# A minibinder against a VapC family toxin

A tryptophan on one of the target's helices offers a broad aromatic face to the binder, beside a proline-containing loop and several arginines and lysines. The target is a type II toxin-antitoxin system VapC family toxin from a candidate division WOR-3 bacterium, and the binder is a helical protein of 76 residues. All structures and binding effects here are computed predictions, not experimental findings.

Target sequence: MATEPAPLLYIETSVFGFCFDEEPRNVLRRESALTLLRQMRLGILDGGTSPVTYHEFEGAAEPLRSRLLELLNDVRILPADDEEVERLAQVYLREGIVPSKFADDARHVAYATICGAGVLVSLNLRHLANEWTERKVAAVNQRERYGILHIRTPEEVLSYEG

Starting binder: MKKFTPDQIVQLMHKILDNADDEQEEALADLLEERGIVLSDDDEQYQALLEALEEFVEENPDNPALKQILEDFYNQ

Computed backbone of the complex, before any changes:
């Protein structure tokens, strides 16, 4: 495996949210999210996020909102054509890939796809980071002639590197 | 006896979530985690999902849309 470049990572909202999750059952999720973001800051992992994440965090209550936005200051915004992202997100919603009222989940998948990420990193196990969703996204992306997108948790990304 | 595909069961979950409030959404997420339900290629996981969704609807009688969604699902 010595010569393949590491994939570009797209990080969606839930990963940042878990950095401040203090529920004891979530300690491993929190630690893996923090470790993944630290490795991005150090240049070990290459990735970013999108304006979709910023918009989701603007609705959070203080003091969490300020902490989340401060965390995002160290994370680059990956470039993508907003109109193309919205068009593709609507395709995902029409296909029933995520529940209709969770349109921002569809926008995350679309943004990751359009910006050319190889991996969408998520802790949203119900809607995004699961095999059913990954399979459905792969089918749409193939039909619409986009690249392959894998959906992984931070722990899964970190285990591949270790 | 009618059998449902994984896709049908996931779509049932999506309809339930579309009609749940924030507290109910969190409760469903907790229930699925407690049961170890993962949306994998294992068909038994989807049967477990269906059973959890049935229990969730029974536990939320104050939201009558959920019962209607489940009844419509079985009558399709």
């Amino acid at each position: 495996m010595a010569t393949e470049p590491a994939p570009l990572l797209y990080i969606e909202t839930s990963v940042f949210g878990f950095c401040f999750d203090e529920e004891p059952r979530n300690v491993l999720r929190r630690e893996s999210a923090l470790t993944l973001l630290r490795q991005m800051r150090l240049g070990i992992l290459d990735g970013g996020t999108s304006p979709v994440t910023y918009h989701e965090f603007e609705g959070a209550a203080e003091p969490l909102r300020s902490r989340l936005l401060e965390l995002l200051n160290d994370v680059r915004i990956l470039p993508a054509d907003d109109e193309e992202v919205e068009r593709l997100a609507q395709v995902y919603l029409r296909e029933g890939i995520v529940p209709s009222k969770f349109a921002d989940d569809a926008r995350h998948v679309a943004y990751a796809t359009i910006c050319g990420a190889g991996v969408l990193v998520s802790l949203n196990l119900r809607h995004l980071a699961n095999e059913w969703t990954e399979r459905k996204v792969a089918a749409v992306n193939q039909r619409e002639r986009y690249g392959i997108l894998h959906i992984r948790t931070p722990e899964e990304v970190l285990s591949y590197e270790g | 006896m009618k059998k449902f595909t994984p896709d049908q069961i996931v779509q049932l979950m999506h309809k339930i979530l579309d009609n749940a409030d924030d507290e109910q959404e969190e409760a469903l997420a907790d229930l699925l985690e407690e049961r170890g339900i993962v949306l994998s290629d294992d068909d038994e996981q989807y049967q477990a999902l269906l059973e959890a969704l049935e229990e969730f609807v029974e536990e939320n009688p104050d939201n009558p849309a959920l019962k209607q969604i489940l009844e419509d699902f079985y009558n399709q």

Each trial modifies the baseline, the best design so far, and is compared with it.

## 1. Position 14

His14, in the binder's first helix, goes to Phe. The histidine hydrogen-bonds to the backbone of target Gly96 and rests against Val98, Pro99 and Trp132.

The predicted result is parity, and the baseline stays. Phe14 loses the hydrogen bond but keeps the packing and adds target Ile97, while binder Leu17 leaves Pro99. Extra nonpolar contact may offset the losses.

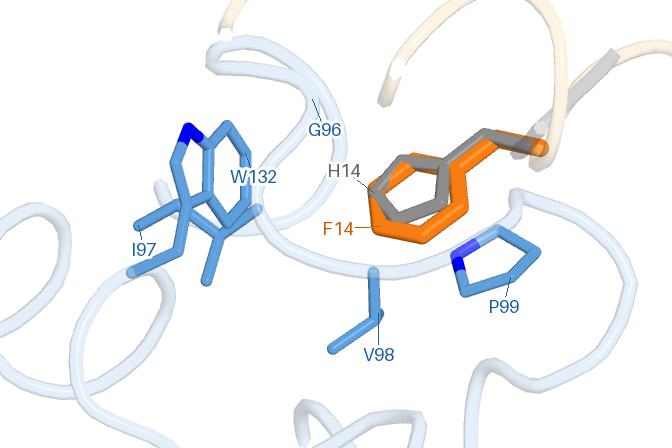
His14 to Phe near target Gly96, Ile97, Val98, Pro99 and Trp132, with the old side chain gray, the new one orange and target residues blue. Throughout, dashed lines are the polar contacts of just the one model drawn; the discussion ignores those that don't recur across predictions.

## 2. Positions 7, 10 and 17

The first helix takes Asp7 to Asn, Val10 to Ala and Leu17 to Ile. Asp7 hydrogen-bonds to target Trp132 and pairs with Arg135 and Lys136. Val10 lies against Trp132, and Leu17 touches Pro99 while its backbone bonds to Lys101.

Judged against the baseline, the variant's predicted hold is far looser, and it is dropped. Neutral Asn7 keeps the hydrogen bond without the salt bridges, Ala10 still meets Trp132, and Ile17 adds packing on target Lys101 and Phe102. Lost charge or reduced bulk could be responsible.

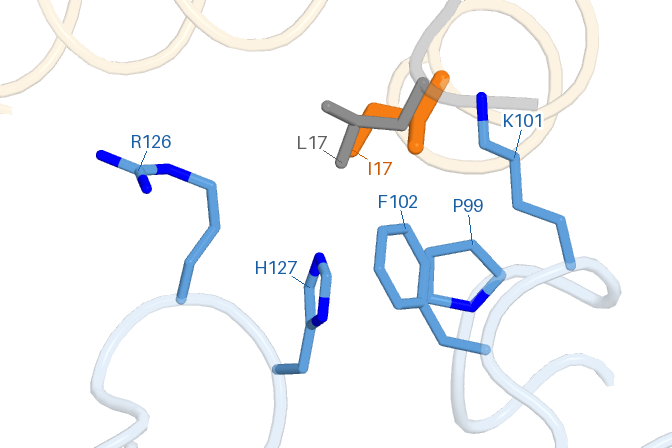
Leu17 to Ile near target Pro99, Lys101, Phe102, Arg126 and His127.

## 3. Positions 10, 21 and 30

The replacements are Val10 to Ile, Asp21 to Ser and Asp30 to Glu. Val10 contacts target Trp132, loop residue Asp21 has no steady partner, and Asp30 in the second helix pairs with target Arg25.

Of the two designs, the baseline is predicted to bind much better. Ile10 still meets Trp132 and Ser21 remains unengaged, but Glu30 only grazes Arg25. The lost salt bridge or crowding beside the tryptophan may contribute.

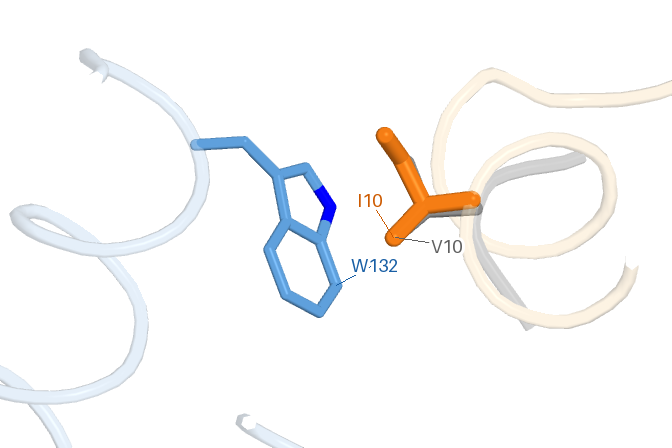
Val10 to Ile beside target Trp132.

## 4. Positions 17, 25 and 40

This trial combines Leu17 to Gln, Glu25 to Trp and Ser40 to Arg. Leu17 contacts target Pro99 and Lys101. Glu25, in the second helix, pairs with Lys101 and lies against Phe102, while loop residue Ser40 brushes Glu131.

So edited, the binder is expected to bind less strongly, and the baseline stands. Gln17 keeps Pro99 and exchanges its backbone bond to Lys101 for a hydrogen bond to target His127. Trp25 lies against Phe102, Arg126 and His127, and Arg40 remains peripheral. Removing an acid from this basic patch may cost more than the packing returns.

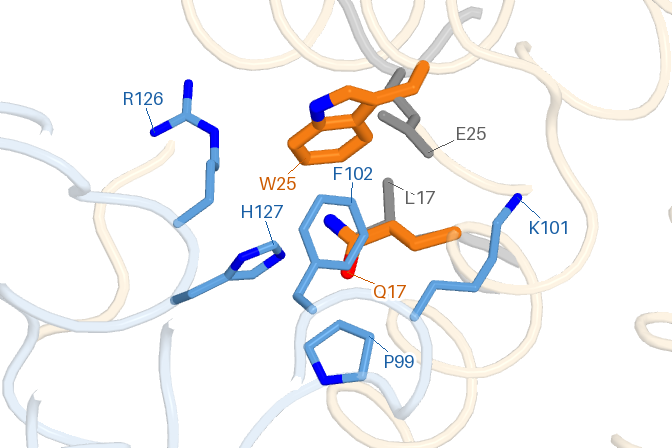
Leu17 to Gln and Glu25 to Trp near target Pro99, Lys101, Phe102, Arg126 and His127.

## 5. Position 10

Binder Val10, which rests on target Trp132, goes to Ala alone.

The replacement yields a far looser binder in the prediction and is discarded. Ala10 still touches Trp132, but a methyl group covers less of the ring, suggesting that a close fit matters here. This replacement could by itself account for the loss in trial 2.

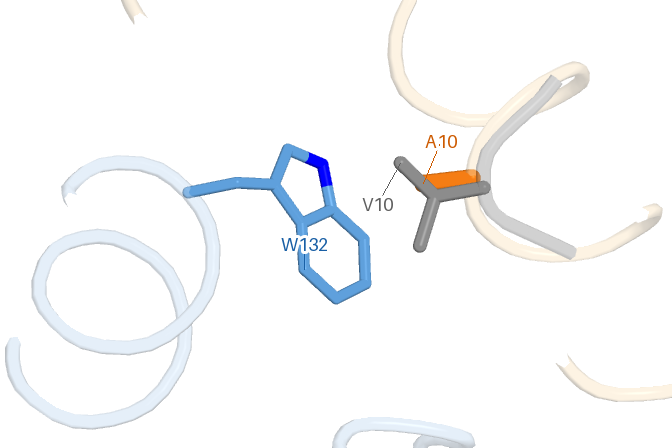
Val10 to Ala beside target Trp132.

## 6. Positions 18, 30 and 39

The binder takes Asp18 to Glu, Asp30 to Asn and Leu39 to Val. Asp18, in the first helix, touches target Pro99 and hydrogen-bonds to Ser100 and the Ser100 and Lys101 backbone. Asp30 pairs with Arg25. Loop residue Leu39 lies against Asn130 and bonds backbone to backbone with Glu131 and Trp132.

Predicted affinity shows a large loss, so none is kept. Glu18 loses the Lys101 backbone bond, Asn30 holds Arg25 by only a hydrogen bond, and Val39 touches Trp132 but loses its backbone bond there. Binder Leu17 also leaves Pro99. These conservative replacements seem to disturb precise polar contacts, though their shares are unknown.

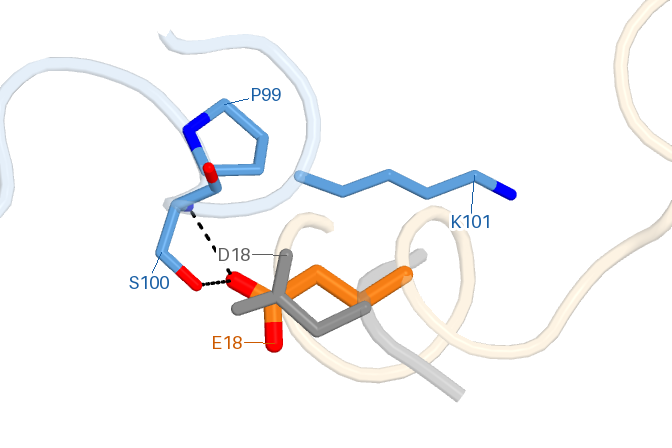
Asp18 to Glu near target Pro99, Ser100 and Lys101.

## 7. Positions 7, 18 and 46

Here Asp7 goes to Met, Asp18 to Glu and Tyr46 to Ser. Asp7 engages target Trp132, Arg135 and Lys136, Asp18 grips the Ser100 loop, and Tyr46 in the third helix leans on Trp132.

The modelled hold is much looser than the baseline's, and the variant is dropped. No reliable binding arrangement emerges, so new contacts cannot be read. Removing both an acid and an aromatic ring from around Trp132 is a plausible cause.

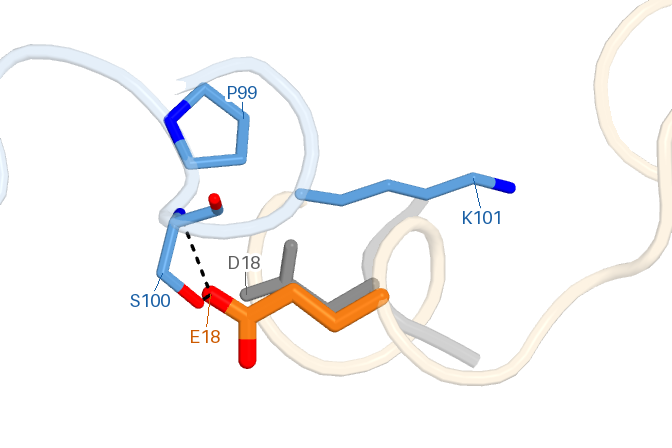
Asp18 to Glu, with target Pro99, Ser100 and Lys101.

## 8. Position 25

Binder Glu25, which pairs with target Lys101 and touches Phe102, goes to Asp.

Between baseline and variant, the better predicted binder is the variant, which becomes the new baseline. Asp25 trades its former partners for target Arg126, making a salt bridge and a backbone hydrogen bond. Binder Leu17 and Leu32 now also lie against Arg126. The shorter acid apparently lets the binder close around this arginine.

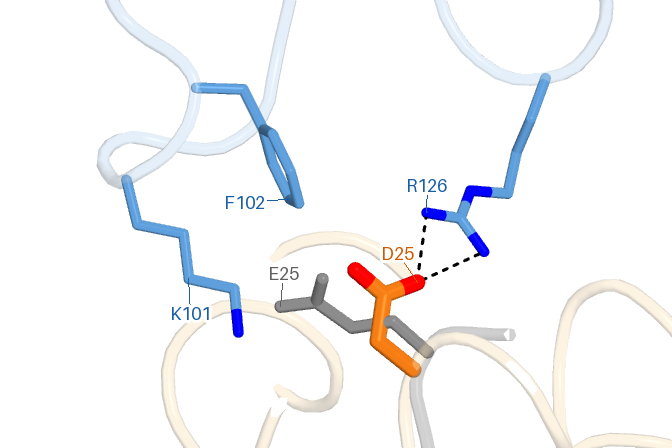
Glu25 to Asp near target Lys101, Phe102 and Arg126.

## 9. Positions 10, 20 and 33

The replacements are Val10 to Glu, Ala20 to Gln and Glu33 to Ile. Val10 contacts target Trp132, the loop backbone at Ala20 bonds to Lys101, and Glu33 in the second helix pairs with Arg29.

With these changes, binding is expected to be far weaker, and the baseline stays. The variant cannot be placed on the target with confidence. A charge against the tryptophan face and the removal of Arg29's partner are both plausible penalties.

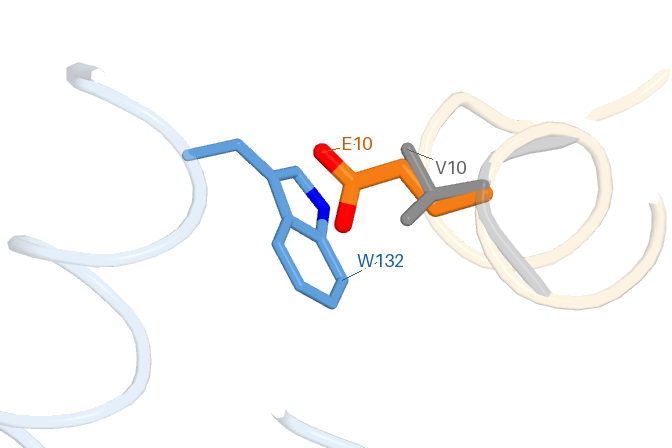
Val10 to Glu beside target Trp132, with the variant laid onto the earlier design's pose.

## 10. Positions 32, 39 and 46

This trial makes Leu32 to Gly, Leu39 to Thr and Tyr46 to Trp. Leu32, in the second helix, touches target Arg126. Leu39 runs along Asn130, Glu131 and Trp132, and Tyr46 also meets Trp132.

The set yields a much looser predicted binder and is discarded. Its position on the target is uncertain, leaving only general explanations: glycine removes packing and tends to destabilize helices, and the other replacements may fit poorly around Trp132.

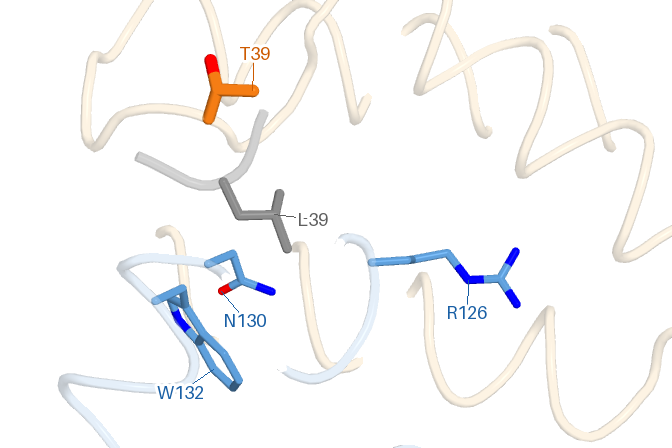
Leu39 to Thr near target Arg126, Asn130 and Trp132, with the variant laid onto the earlier design's pose.

## 11. Positions 11, 15 and 17

The first helix takes Gln11 to His, Lys15 to Ala and Leu17 to Glu. Gln11 hydrogen-bonds to the backbone of target Gly96, and Lys15 has no steady partner. Leu17 touches Pro99 and Arg126, with a backbone bond to Lys101.

Predicted affinity shows a gain, and all three enter the baseline. His11 trades Gly96 for packing on Trp132, while Ala15 stays unengaged. Glu17 keeps the leucine's contacts and adds a salt bridge to Arg126, plus packing and a hydrogen bond to target His127. Gln17 also reached His127 in trial 4, so the charge may matter, but no replacement is isolated.

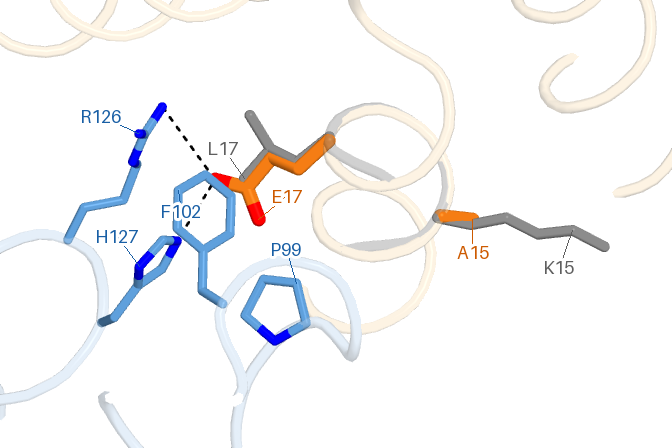
Leu17 to Glu and Lys15 to Ala, with target Pro99, Phe102, Arg126 and His127.

## 12. Positions 3, 4 and 29

Lys3 goes to Thr, Phe4 to Tyr and Ala29 to Glu. The first two sit in the binder's opening loop without steady target contact, and Ala29 in the second helix grazes target Arg126.

Against the baseline, the predicted hold is neither firmer nor looser, so nothing is adopted. Thr3 and Tyr4 remain unengaged. Glu29 pairs with Arg126 while binder Leu32 loses contact with it, possibly an even exchange.

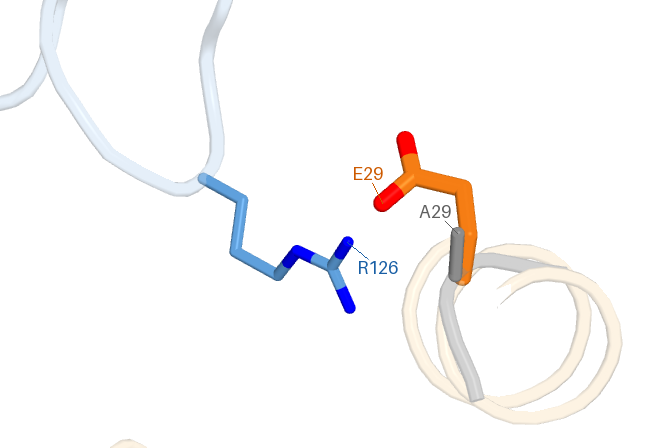
Ala29 to Glu beside target Arg126.

## 13. Positions 21, 29 and 62

The replacements are Asp21 to Thr, Ala29 to Glu and Asp62 to Gly. Asp21 now brushes target Lys101, Ala29 lightly touches Arg126, and loop residue Asp62 has no steady partner.

Neither design is the better predicted binder, and the baseline stays. Thr21 remains marginal, Gly62 is unengaged, and Glu29 again pairs with Arg126. No loss of Leu32 packing appears this time, so that exchange cannot be the whole explanation.

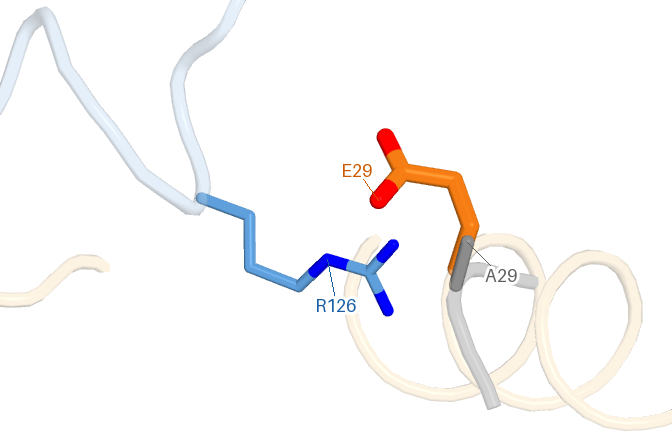
Ala29 to Glu next to target Arg126.

## 14. Position 4

Binder Phe4, with no lasting target contact, goes to Tyr alone.

The edited binder is expected to bind about as strongly and is not adopted. The added hydroxyl finds no target partner, which probably explains the indifference.

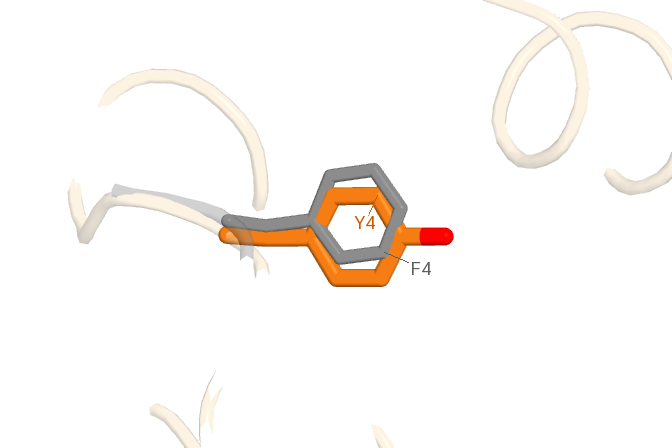
Phe4 to Tyr, with no target residue close enough to draw.

## 15. Position 48

Ala48, in the binder's third helix and without a steady target partner, goes to Gln.

This yields a predicted equivalent of the baseline, which stays. Gln48 is likewise unengaged, and glutamine generally sits comfortably in helices.

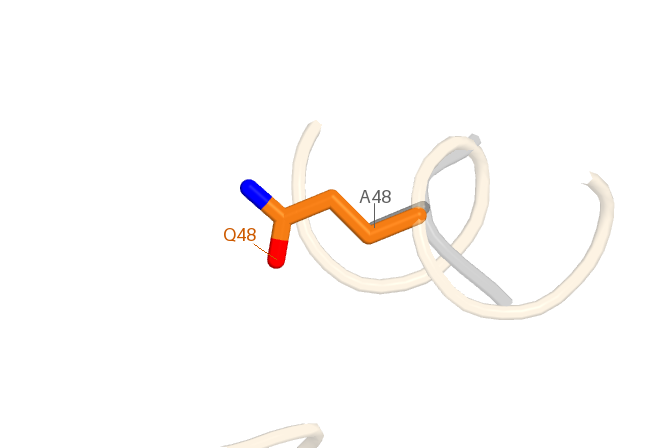
Ala48 to Gln, with no target residue within drawing range.

## 16. Position 74

Tyr74 in the binder's fourth helix, also clear of the interface, goes to Leu.

Predicted affinity is at parity, leaving the baseline in place. Leu74 makes no steady target contact, so the ring seems dispensable for modelled binding.

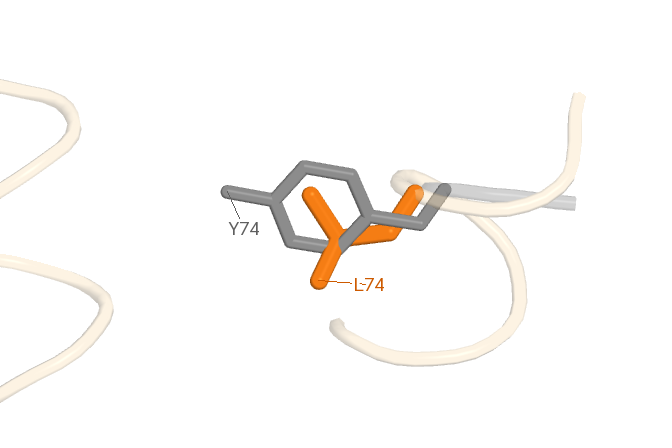
Tyr74 to Leu, with no target residue near enough to show.

## 17. Positions 8, 21 and 29

This trial combines Gln8 to Glu, Asp21 to Thr and Ala29 to Glu. Gln8, in the first helix, has no steady partner, while Asp21 and Ala29 just reach target Lys101 and Arg126, respectively.

The computed hold roughly matches that of the baseline, which is retained. Glu8 stays unengaged and Thr21 marginal. Glu29 pairs with Arg126, and binder Asp22 now pairs with Lys101. The contacts do not explain why these additions bring no gain.

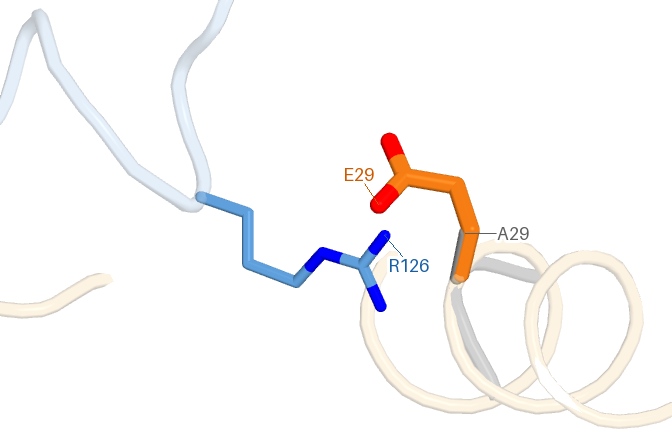
Ala29 to Glu, shown with target Arg126.

## 18. Position 29

Binder Ala29, at the fringe of target Arg126, goes to Glu alone.

Neither variant nor baseline is predicted to bind better, so Ala29 stays. The salt bridge forms again, but Arg126 already pairs with binder Glu17 and Asp25, and another acid may be redundant.

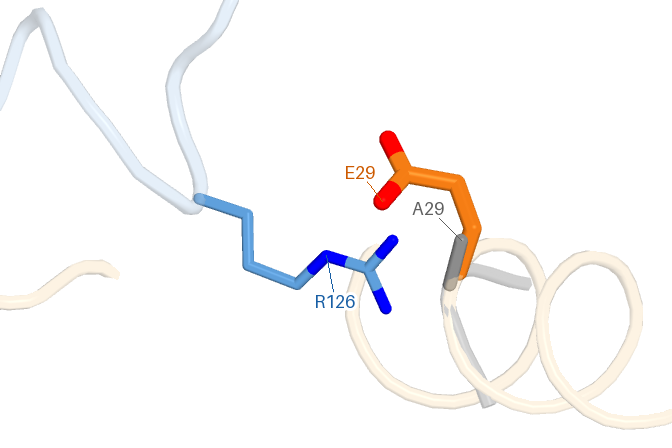
Ala29 to Glu alongside target Arg126.

## 19. Position 14

Binder His14 goes to Asp. The histidine bonds to the backbone of target Gly96 and lies against Val98, Pro99 and Trp132.

So edited, the binder is expected to bind far less strongly, and the baseline stands. Asp14 keeps only Pro99. Binder His11 moves from Trp132 to Gly96, and Glu17 and Asp18 leave Pro99. New contacts from Glu17 to target Phe102 and Asp25 to Lys101 do not compensate. Since Phe was tolerated in trial 1, this largely nonpolar spot probably needs a ring's bulk and accepts a small acid poorly.

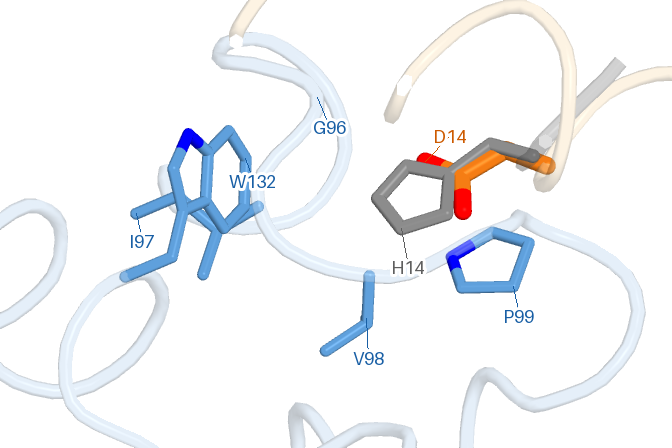
His14 to Asp near target Gly96, Ile97, Val98, Pro99 and Trp132.

## What the target favors

The best design comes from trial 11 and carries Gln11 to His, Lys15 to Ala, Leu17 to Glu and Glu25 to Asp. It is predicted to bind far better than the starting binder, with a confidently modelled interface.

Final binder: MKKFTPDQIVHLMHAIEDNADDEQDEALADLLEERGIVLSDDDEQYQALLEALEEFVEENPDNPALKQILEDFYNQ

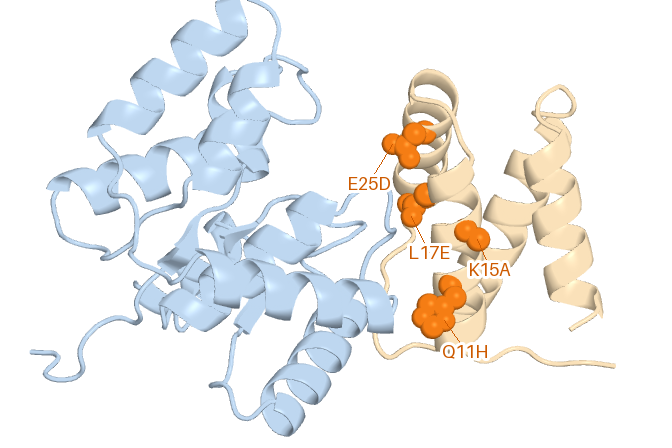
The final complex, with the target pale blue, the binder pale orange and side chains that differ from the start as orange spheres.

The predictions favor close packing around target Trp132, supplied by binder Val10, His11, His14 and Tyr46, with a hydrogen bond from Asp7. The clearest preferences are valine over alanine at position 10 and a ring, His or Phe, at 14.

At target Arg126, they favor the short acid Asp25, with Glu17 also pairing there and binder Met13 and Leu32 packing alongside. Another acid at 29 adds no predicted benefit, nor do the isolated replacements away from the interface.

The favored design also keeps binder Asp7, Asp30 and Glu33 opposite target Lys136, Arg25 and Arg29, respectively. Binder Asp18 and Leu39 hydrogen-bond to the target backbone near Ser100 and Glu131. These positions change only in combinations, so their individual importance is less certain.

Above all, the predictions argue against shrinking the side chains that cover Trp132 or placing a small acid at 14, and suggest caution with even conservative replacements where backbone hydrogen bonds hold the interface.